# Designing a minibinder against HypA

The target is the bacterial hydrogenase maturation factor HypA.

Target sequence: MHEMSLALNIIELAEQAARDANATSITAIEIDVGEIAGVMLDALEFSLSVATRSTLAEEAKLTLHLIPGSAKCKDCGRTFHLSERWAVCPLCGGLSFDILAGKELTIKSIDIE

Starting binder: NNNAGRGYSEAEIRRGLIRLAELTIEMAKKDVEWYKLLFERNGGLSDEEMEEFAQLMRDAIEELEVIERLLQ

Backbone model:
């Protein structure tokens, strides 16, 4: 768990991109956060509110999109919701599955002026 | 999400950082207990399990160091 560290890295990357484009401010940042990415959404929101202070992103609209965890069971082939990384297939009890979604932690977009 | 609520006071920021440090420690303790149980059940940890545990501990330590710097 390292939401404050992640937030600082996200803002550093956003500022570098803005400076490379000669922007005077960052007006919005969109972030995709997977449900099983090992990140607590409320903690990341708080950490970003601290990380943006005294930066080009201080007034930015921050949008975090929670991406639901999803997996496909290798034993029965069915898709199910995955809220934790360590789970069993709720349909057949299988332990082998492919993760389809929910591990995202990416900057989707940055808006600048 | 909480875009409209970004006007935290300095006191609120300090309390939030302290709470984040407490959560970081709490989760690290749970990770330790989980890997202890895994070690005991399986007679050791695989190289992958050991690396995962080590990374979780490094992440927690780095987080606490970052929080400490922000509280100063």
């Amino acid at each position: 768990m390292h939401e404050m560290s992640l937030a600082l890295n996200i803002i550093e990357l956003a500022e570098q991109a803005a400076r490379d484009a000669n922007a005077t401010s960052i007006t919005a940042i969109e972030i995709d956060v997977g449900e099983i990415a090992g990140v607590m959404l409320d903690a990341l929101e708080f950490s970003l509110s601290v990380a943006t202070r005294s930066t080009l992103a201080e007034e930015a609209k921050l949008t975090l999109h929670l991406i639901p965890g999803s997996a496909k069971c290798k034993d029965c082939g069915r898709t199910f919701h995955l809220s934790e990384r360590w789970a069993v297939c709720p349909l057949c009890g299988g332990l082998s599955f492919d993760i389809l979604a929910g591990k995202e932690l990416t900057i989707k977009s940055i808006d600048i002026e | 999400n909480n875009n409209a609520g970004r006007g935290y006071s300095e006191a609120e920021i300090r309390r939030g950082l302290i709470r984040l440090a407490e959560l970081t420690i709490e989760m690290a303790k749970k990770d330790v207990e989980w890997y202890k149980l895994l070690f005991e059940r399986n007679g050791g940890l695989s190289d992958e399990e050991m690396e995962e545990f080590a990374q979780l501990m490094r992440d927690a330590i780095e987080e606490l160091e970052v929080i400490e710097r922000l509280l100063q």

All structures and outcomes described here are computed predictions, not laboratory measurements.

## Mutant 1

Problem: What happens when the starting binder changes from L to D at position 56 and V to I at position 66?

Solution: The pair is predicted to strengthen binding and becomes the baseline. In the binder's third helix, L56 has no steady partner, whereas D56 forms a salt bridge with target R85. V66 only grazes target M4, S5 and L8, while the larger isoleucine rests against them. Either gain may outweigh the loss of binder E63's hydrogen bond to the target S5 side chain.

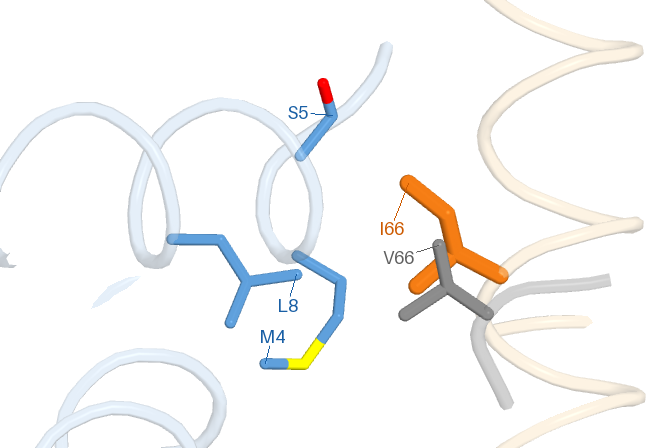
V to I at position 66, with the old side chain gray, the new one orange, and target M4, S5 and L8 blue. These views use one predicted model apiece and draw its polar contacts as dashes; only those that persist from model to model count as bonds in the text.

## Mutant 2

Problem: How does the baseline respond to L to Y at position 23 and T to I at position 24?

Solution: Predicted binding weakens sharply, and the baseline stays. In the binder's second helix, L23 lies against target M40 and T24 brushes target M1. Larger side chains may crowd these methionines, but the mutant has no reliable bound structure to confirm this.

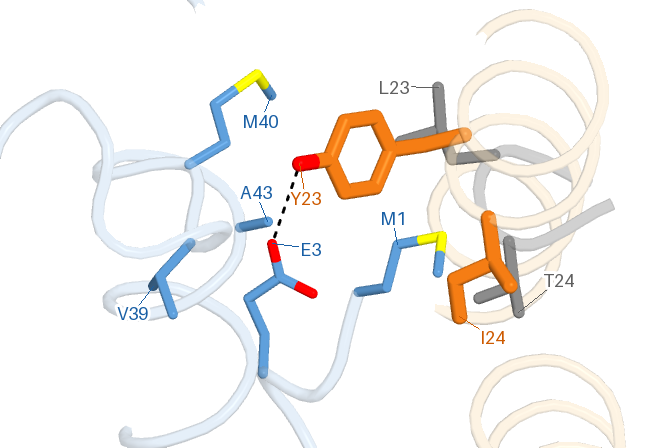
L to Y at position 23 and T to I at position 24, near target M1, M40 and A43.

## Mutant 3

Problem: What follows from R to K at position 6 and L to I at position 64?

Solution: Binding is predicted to stay about the same, and neither substitution is kept. In the binder's first helix, R6 touches target S49 and L62 and hydrogen-bonds to target T52 and the backbone of A57, E58 and A60. Lysine merely skims target E59. Position 64 has no steady contact either way, and binder W34 gains one with target A87. The arginine's elaborate network thus appears dispensable here.

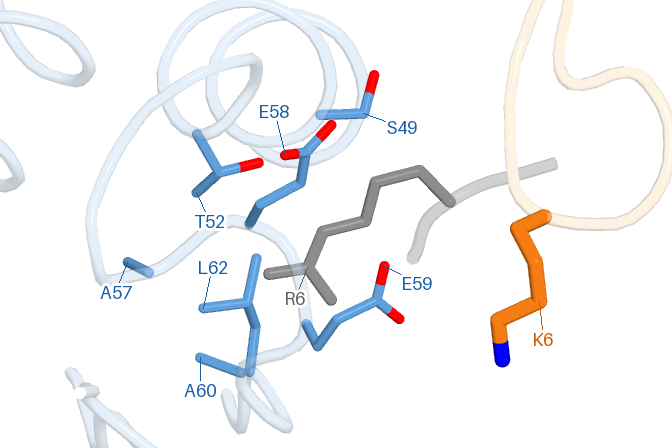
R to K at position 6, with target S49, T52, A57 to A60 and L62.

## Mutant 4

Problem: What is the effect of L to Y at position 17 with L to A at position 23?

Solution: This mutant is predicted to weaken binding greatly and is set aside. On the second helix, tyrosine keeps L17's contact with target F46 and also reaches target M4 and V50. Alanine still touches target M40, while binder R6 loses its packing against target S49. A bulky, polar-tipped ring may suit this hydrophobic patch poorly, or alanine may cover the methionine less well; added contacts do not guarantee a better fit.

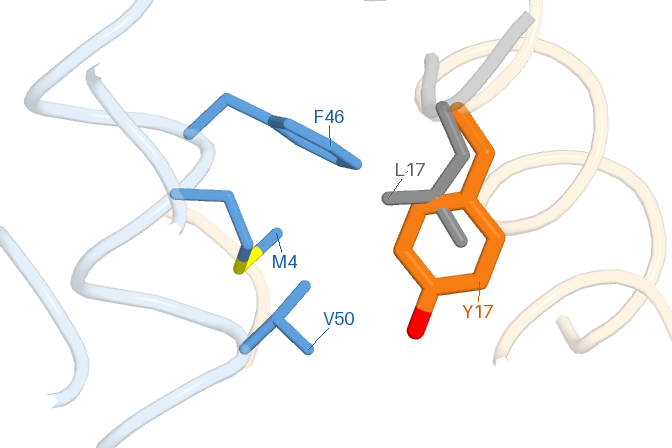
L to Y at position 17, beside target M4, F46 and V50.

## Mutant 5

Problem: How do L to I at position 17 and E to N at position 62 fare?

Solution: They are predicted to weaken binding, so the baseline stands. Position 17 still meets target F46, and position 62 still grazes target S5. Elsewhere, binder L20 gains contact with target A43 and F46, while binder I66 loses target M4. Isoleucine's different branching may shift the packing, though the contacts single out neither substitution.

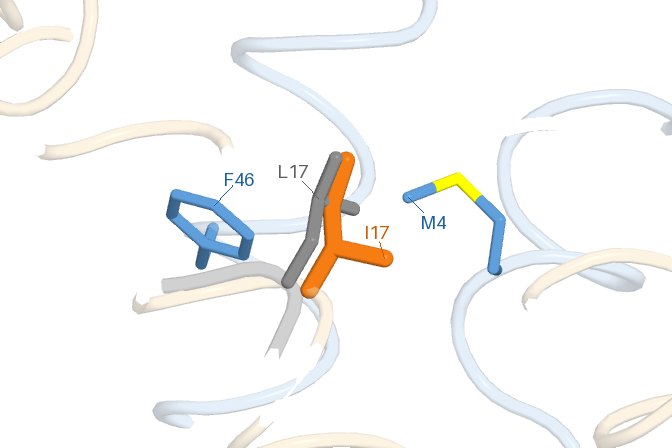
L to I at position 17, beside target M4 and F46.

## Mutant 6

Problem: What comes of D to N at position 56 and E to L at position 63?

Solution: A large weakening of binding is predicted, and both are discarded. In the baseline, binder D56 pairs with target R85, while binder E63 lies against target H2 and M4 and hydrogen-bonds to the backbone of target E3, M4 and S5. A carboxylate suits the exposed backbone NH groups at the start of a helix. Leucine cannot accept those bonds and asparagine has no charge, which may be why no dependable complex emerges.

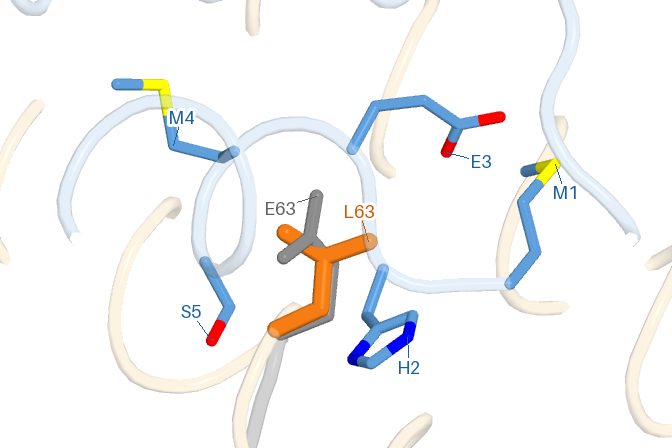
E to L at position 63, overlaid on the baseline's pose, with target M1 to S5.

## Mutant 7

Problem: What do R to Q at position 6 and D to S at position 31 do?

Solution: Together they are predicted to weaken binding markedly, leaving the baseline in place. Glutamine gives up the arginine's network and only brushes target E58 and E59. Serine, on the second helix, still touches target W86 but lacks D31's hydrogen bond to it; binder M27 gains contact with the same ring. Since mutant 3 tolerates losing the R6 network, position 31 is the likelier cause, although it is not tested alone.

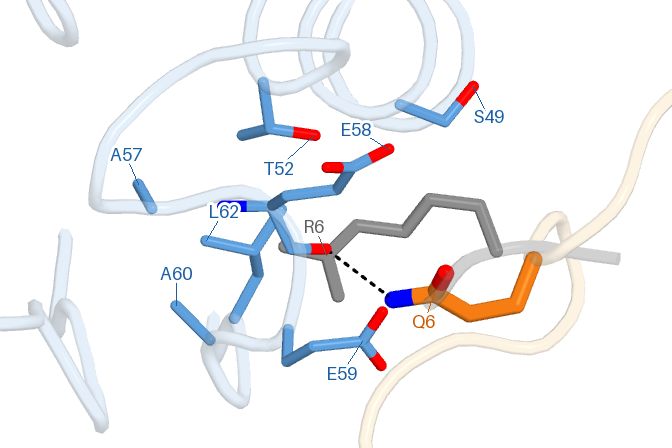
R to Q at position 6, with target S49, T52, A57 to A60 and L62.

## Mutant 8

Problem: What results from G to F at position 16, D to L at position 31, W to Y at position 34 and D to W at position 56?

Solution: Modelled binding is far weaker, and none is retained. The baseline's G16 sits just within reach of target F46, its D31 hydrogen-bonds to target W86, its W34 lies on target W86 and L95, and its D56 pairs with target R85. Removing both acids plausibly undermines the hold on this target loop, but the mutant's placement is too uncertain to tell.

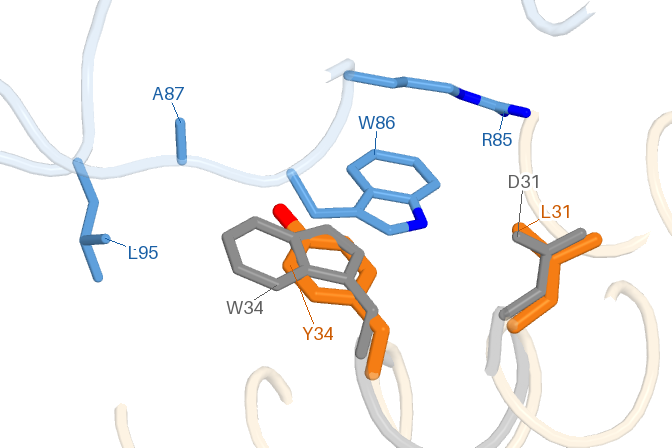
W to Y at position 34 and D to L at position 31, overlaid on the baseline's pose, with target R85, W86, A87 and L95.

## Mutant 9

Problem: How does the binder do with A to G at position 60 and E to M at position 63?

Solution: Binding is predicted to weaken severely, so nothing carries forward. No trustworthy bound arrangement is found. Methionine has roughly glutamate's reach but no carboxylate for the backbone of target E3, M4 and S5. Glycine removes the methyl group that brushes target M1 and may also loosen the third helix.

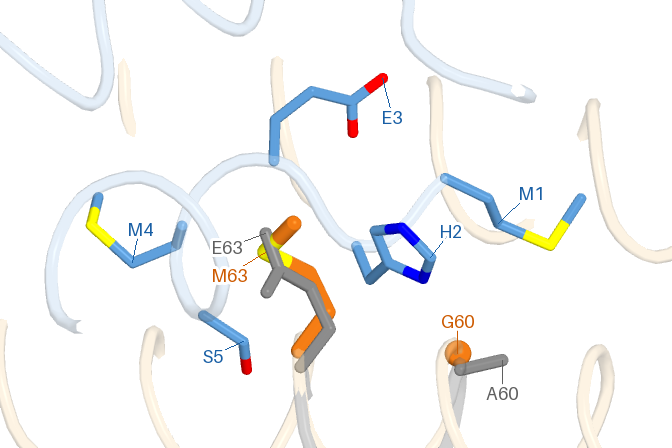
E to M at position 63 and A to G at position 60, facing target M1 to S5.

## Mutant 10

Problem: What about L to W at position 23, R to F at position 41, D to F at position 59 and E to I at position 63?

Solution: The set is predicted to weaken binding greatly and is dropped. In the baseline, L23, R41 and D59 contact target M40, L95 and H2, respectively. All become aromatic, while isoleucine forfeits E63's hydrogen bonds to the target backbone. That loss is a reasonable suspect, but without a credible complex, crowding is also possible.

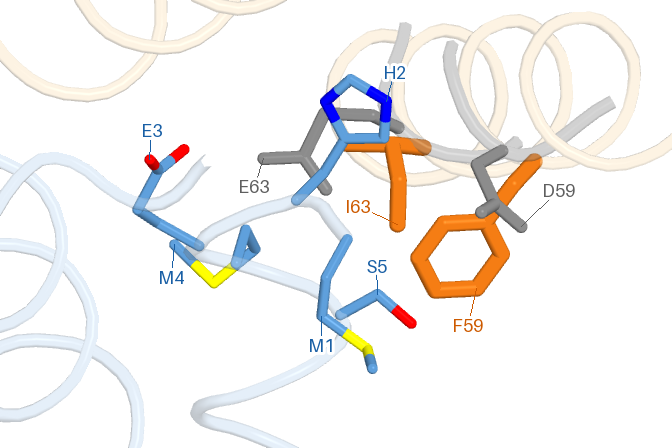
E to I at position 63 and D to F at position 59, facing target M1 to S5.

## Mutant 11

Problem: Where do W to I at position 34 and I to H at position 66 lead?

Solution: They lead to much weaker predicted binding, and the baseline holds. Isoleucine offers less surface than binder W34 spreads over target W86 and L95. Histidine puts a polar ring where binder I66 meets target M4, S5 and L8. Both hydrophobic patches may suffer, though the mutant cannot be placed with confidence.

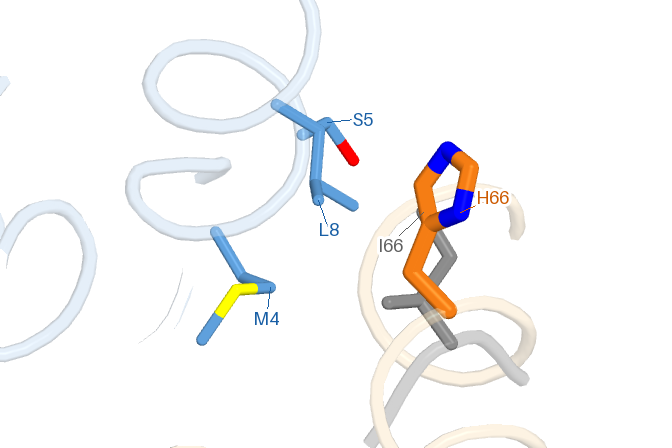
I to H at position 66, beside target M4, S5 and L8.

## Mutant 12

Problem: What happens with R to K at position 6, E to D at position 10, D to N at position 56 and E to R at position 63?

Solution: These are predicted to weaken binding drastically, and none is adopted. The new contacts cannot be read reliably. Shortening binder E10 may strain its salt bridge with target R53, and asparagine removes the charge that pairs with target R85. Arginine at 63 brings a positive charge to the start of the target helix, where a negative one is generally favored.

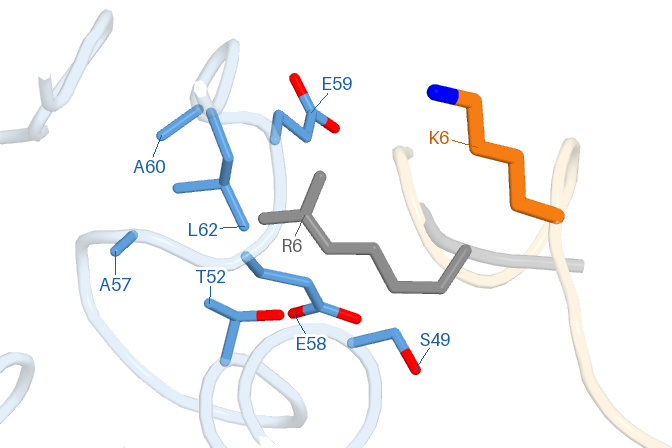
R to K at position 6, shown among target S49, T52, A57 to A60 and L62.

## Mutant 13

Problem: How do L to G at position 23 and D to K at position 59 compare with the baseline?

Solution: Predicted binding is essentially unchanged, and the baseline is kept. Glycine loses target M40 and only grazes target M1, while lysine contacts target H2 as aspartate does. Elsewhere, binder D31 gains a salt bridge with target R85, and binder R6 and L20 reach target E59 and A43, respectively. Neither original side chain seems essential, although these gains may mask a cost.

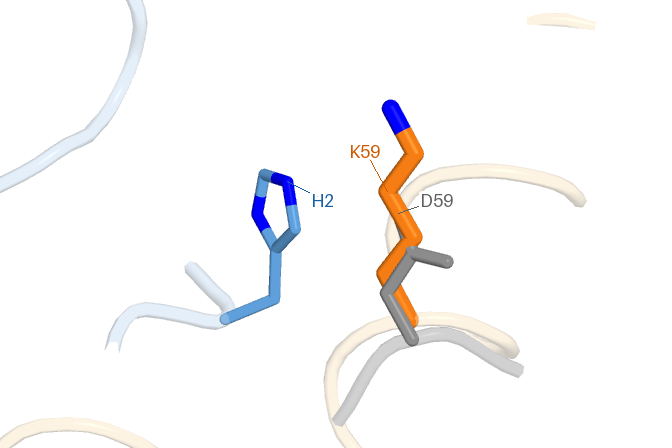
D to K at position 59, next to target H2.

## Mutant 14

Problem: What is the result of W to D at position 34 and D to H at position 56?

Solution: The combination is predicted to weaken binding by a wide margin and is not kept. A small acid replaces the broad ring covering target W86 and L95, and histidine cannot supply a negative charge for target R85. Both could loosen the same target region, an inference from the baseline because the mutant's position is unresolved.

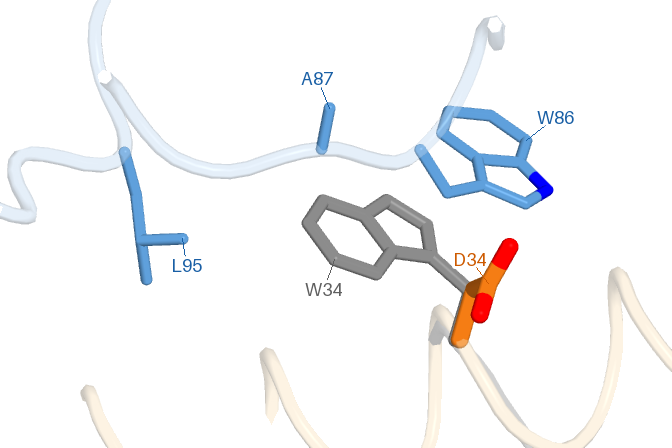
W to D at position 34, overlaid on the baseline's pose, with target W86, A87 and L95.

## Mutant 15

Problem: What follows K to G at position 29 and M to R at position 50?

Solution: This mutant is predicted to strengthen binding, and both substitutions enter the baseline. Neither position, on the second and third helices respectively, touches the target steadily before or after. Binder W34 gains contact with target A87, but that also occurs in mutant 3 without a net benefit. The contacts do not explain this result.

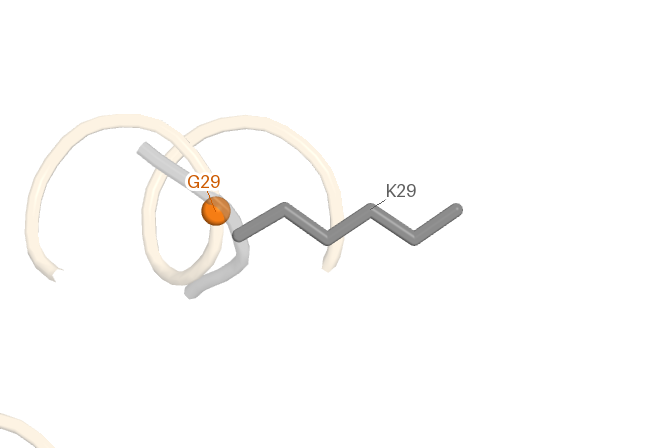
K to G at position 29, with no target residue near enough to draw.

## Mutant 16

Problem: How does the baseline take G to S at position 5, Y to H at position 35, E to Q at position 49 and A to V at position 60?

Solution: Binding is predicted to strengthen, and all four carry forward. Valine sits against target M1, which alanine only brushes. Histidine gives up Y35's contact with target W86, but binder M27 and K30 now meet that ring, and binder D31 reaches target M1. Positions 5 and 49 remain without steady partners. Closer packing around the methionine and tryptophan is a plausible reason, though no substitution is isolated.

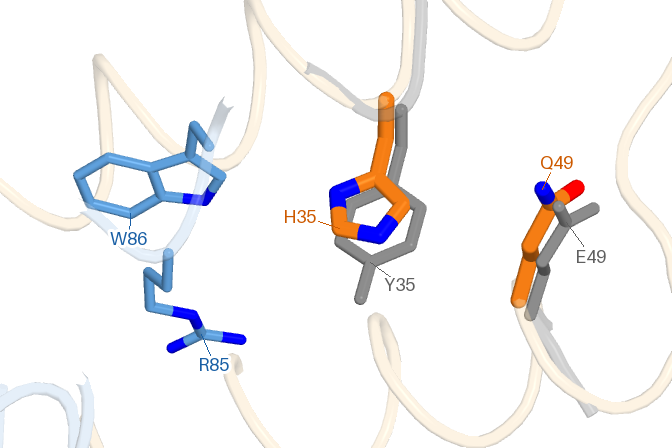
Y to H at position 35 and E to Q at position 49, with target R85 and W86.

## Mutant 17

Problem: What do E to L at position 52 and E to L at position 63 bring?

Solution: They are predicted to weaken binding steeply, and the baseline remains. On the binder's third helix, E52 forms a salt bridge with target R85, and E63 bonds to the backbone of target E3, M4 and S5. Leucine can do neither job, which probably accounts for the lack of a convincing complex.

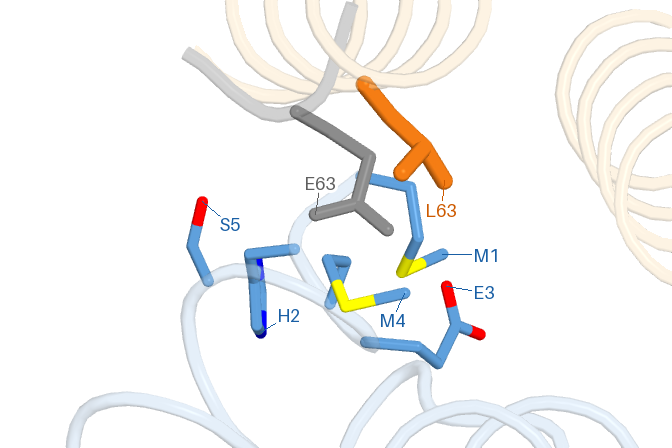
E to L at position 63, facing target M1 to S5.

## Mutant 18

Problem: What is the effect of Y to H at position 8, R to E at position 41, D to P at position 59 and E to K at position 63?

Solution: Much weaker binding is predicted, so the mutant is set aside. In the baseline, loop residue Y8 rests on target F46 and S49, R41 on target L95, and D59 on target H2. Proline may distort the third helix, and lysine cannot accept E63's hydrogen bonds. With no reliable bound structure, these effects cannot be separated.

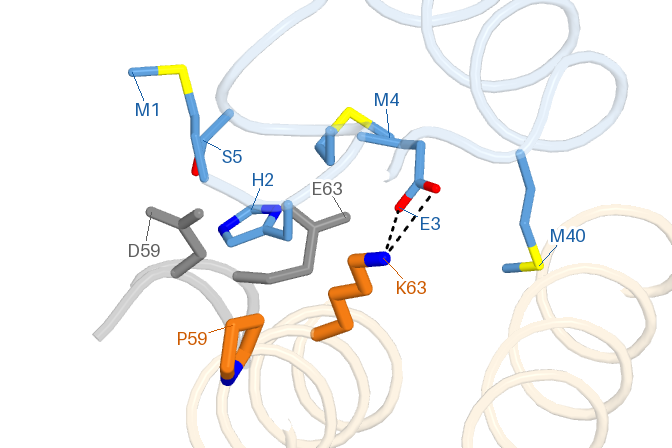
E to K at position 63 and D to P at position 59, with target M1 to S5 and M40.

## What HypA wants from a binder

The best design is mutant 16, which also carries the substitutions of mutants 1 and 15. Its interface is modelled with confidence, and it is predicted to bind far more strongly than the starting binder.

Final sequence: NNNASRGYSEAEIRRGLIRLAELTIEMAGKDVEWHKLLFERNGGLSDEQREEFAQDMRDVIEELEIIERLLQ

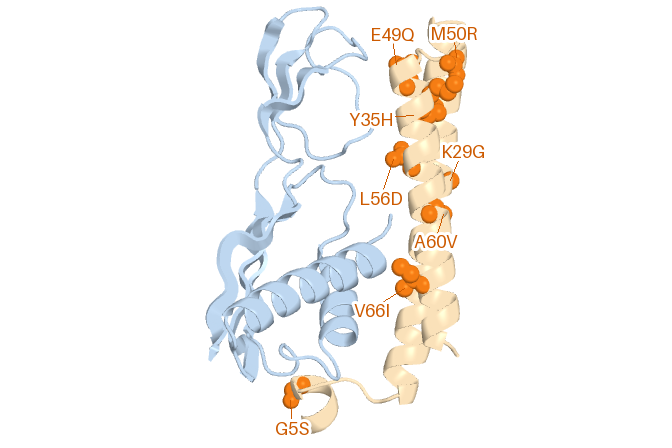
The final complex, with the target pale blue, the binder pale orange and side chains that differ from the start as orange spheres.

At the target's N-terminus, the predictions favor glutamate at binder position 63, bonding to the backbone of target E3, M4 and S5. Every mutant that replaces it fares far worse, although each carries other substitutions too. Hydrophobic binder residues surround it: L20, I66 and L70 on target M4, and M27 and V60 on target M1.

Around target R85 and W86, the predictions favor acids and a broad aromatic ring. Binder D31, E52 and D56 pair with the arginine, D31 also hydrogen-bonds to the tryptophan, and binder W34 covers target W86, A87 and L95. Elsewhere, binder Y8 and L17 meet target F46, and binder E10 pairs with target R53.

Binder positions 6, 23 and 59 tolerate some change, though mutants with large aromatics at 23 fare poorly. Judging from combined substitutions, the predictions favor avoiding hydrophobic or positive residues at 63, loss of the acids at 31, 52 and 56, smaller side chains at 34, a polar ring at 66, and tyrosine or isoleucine at 17.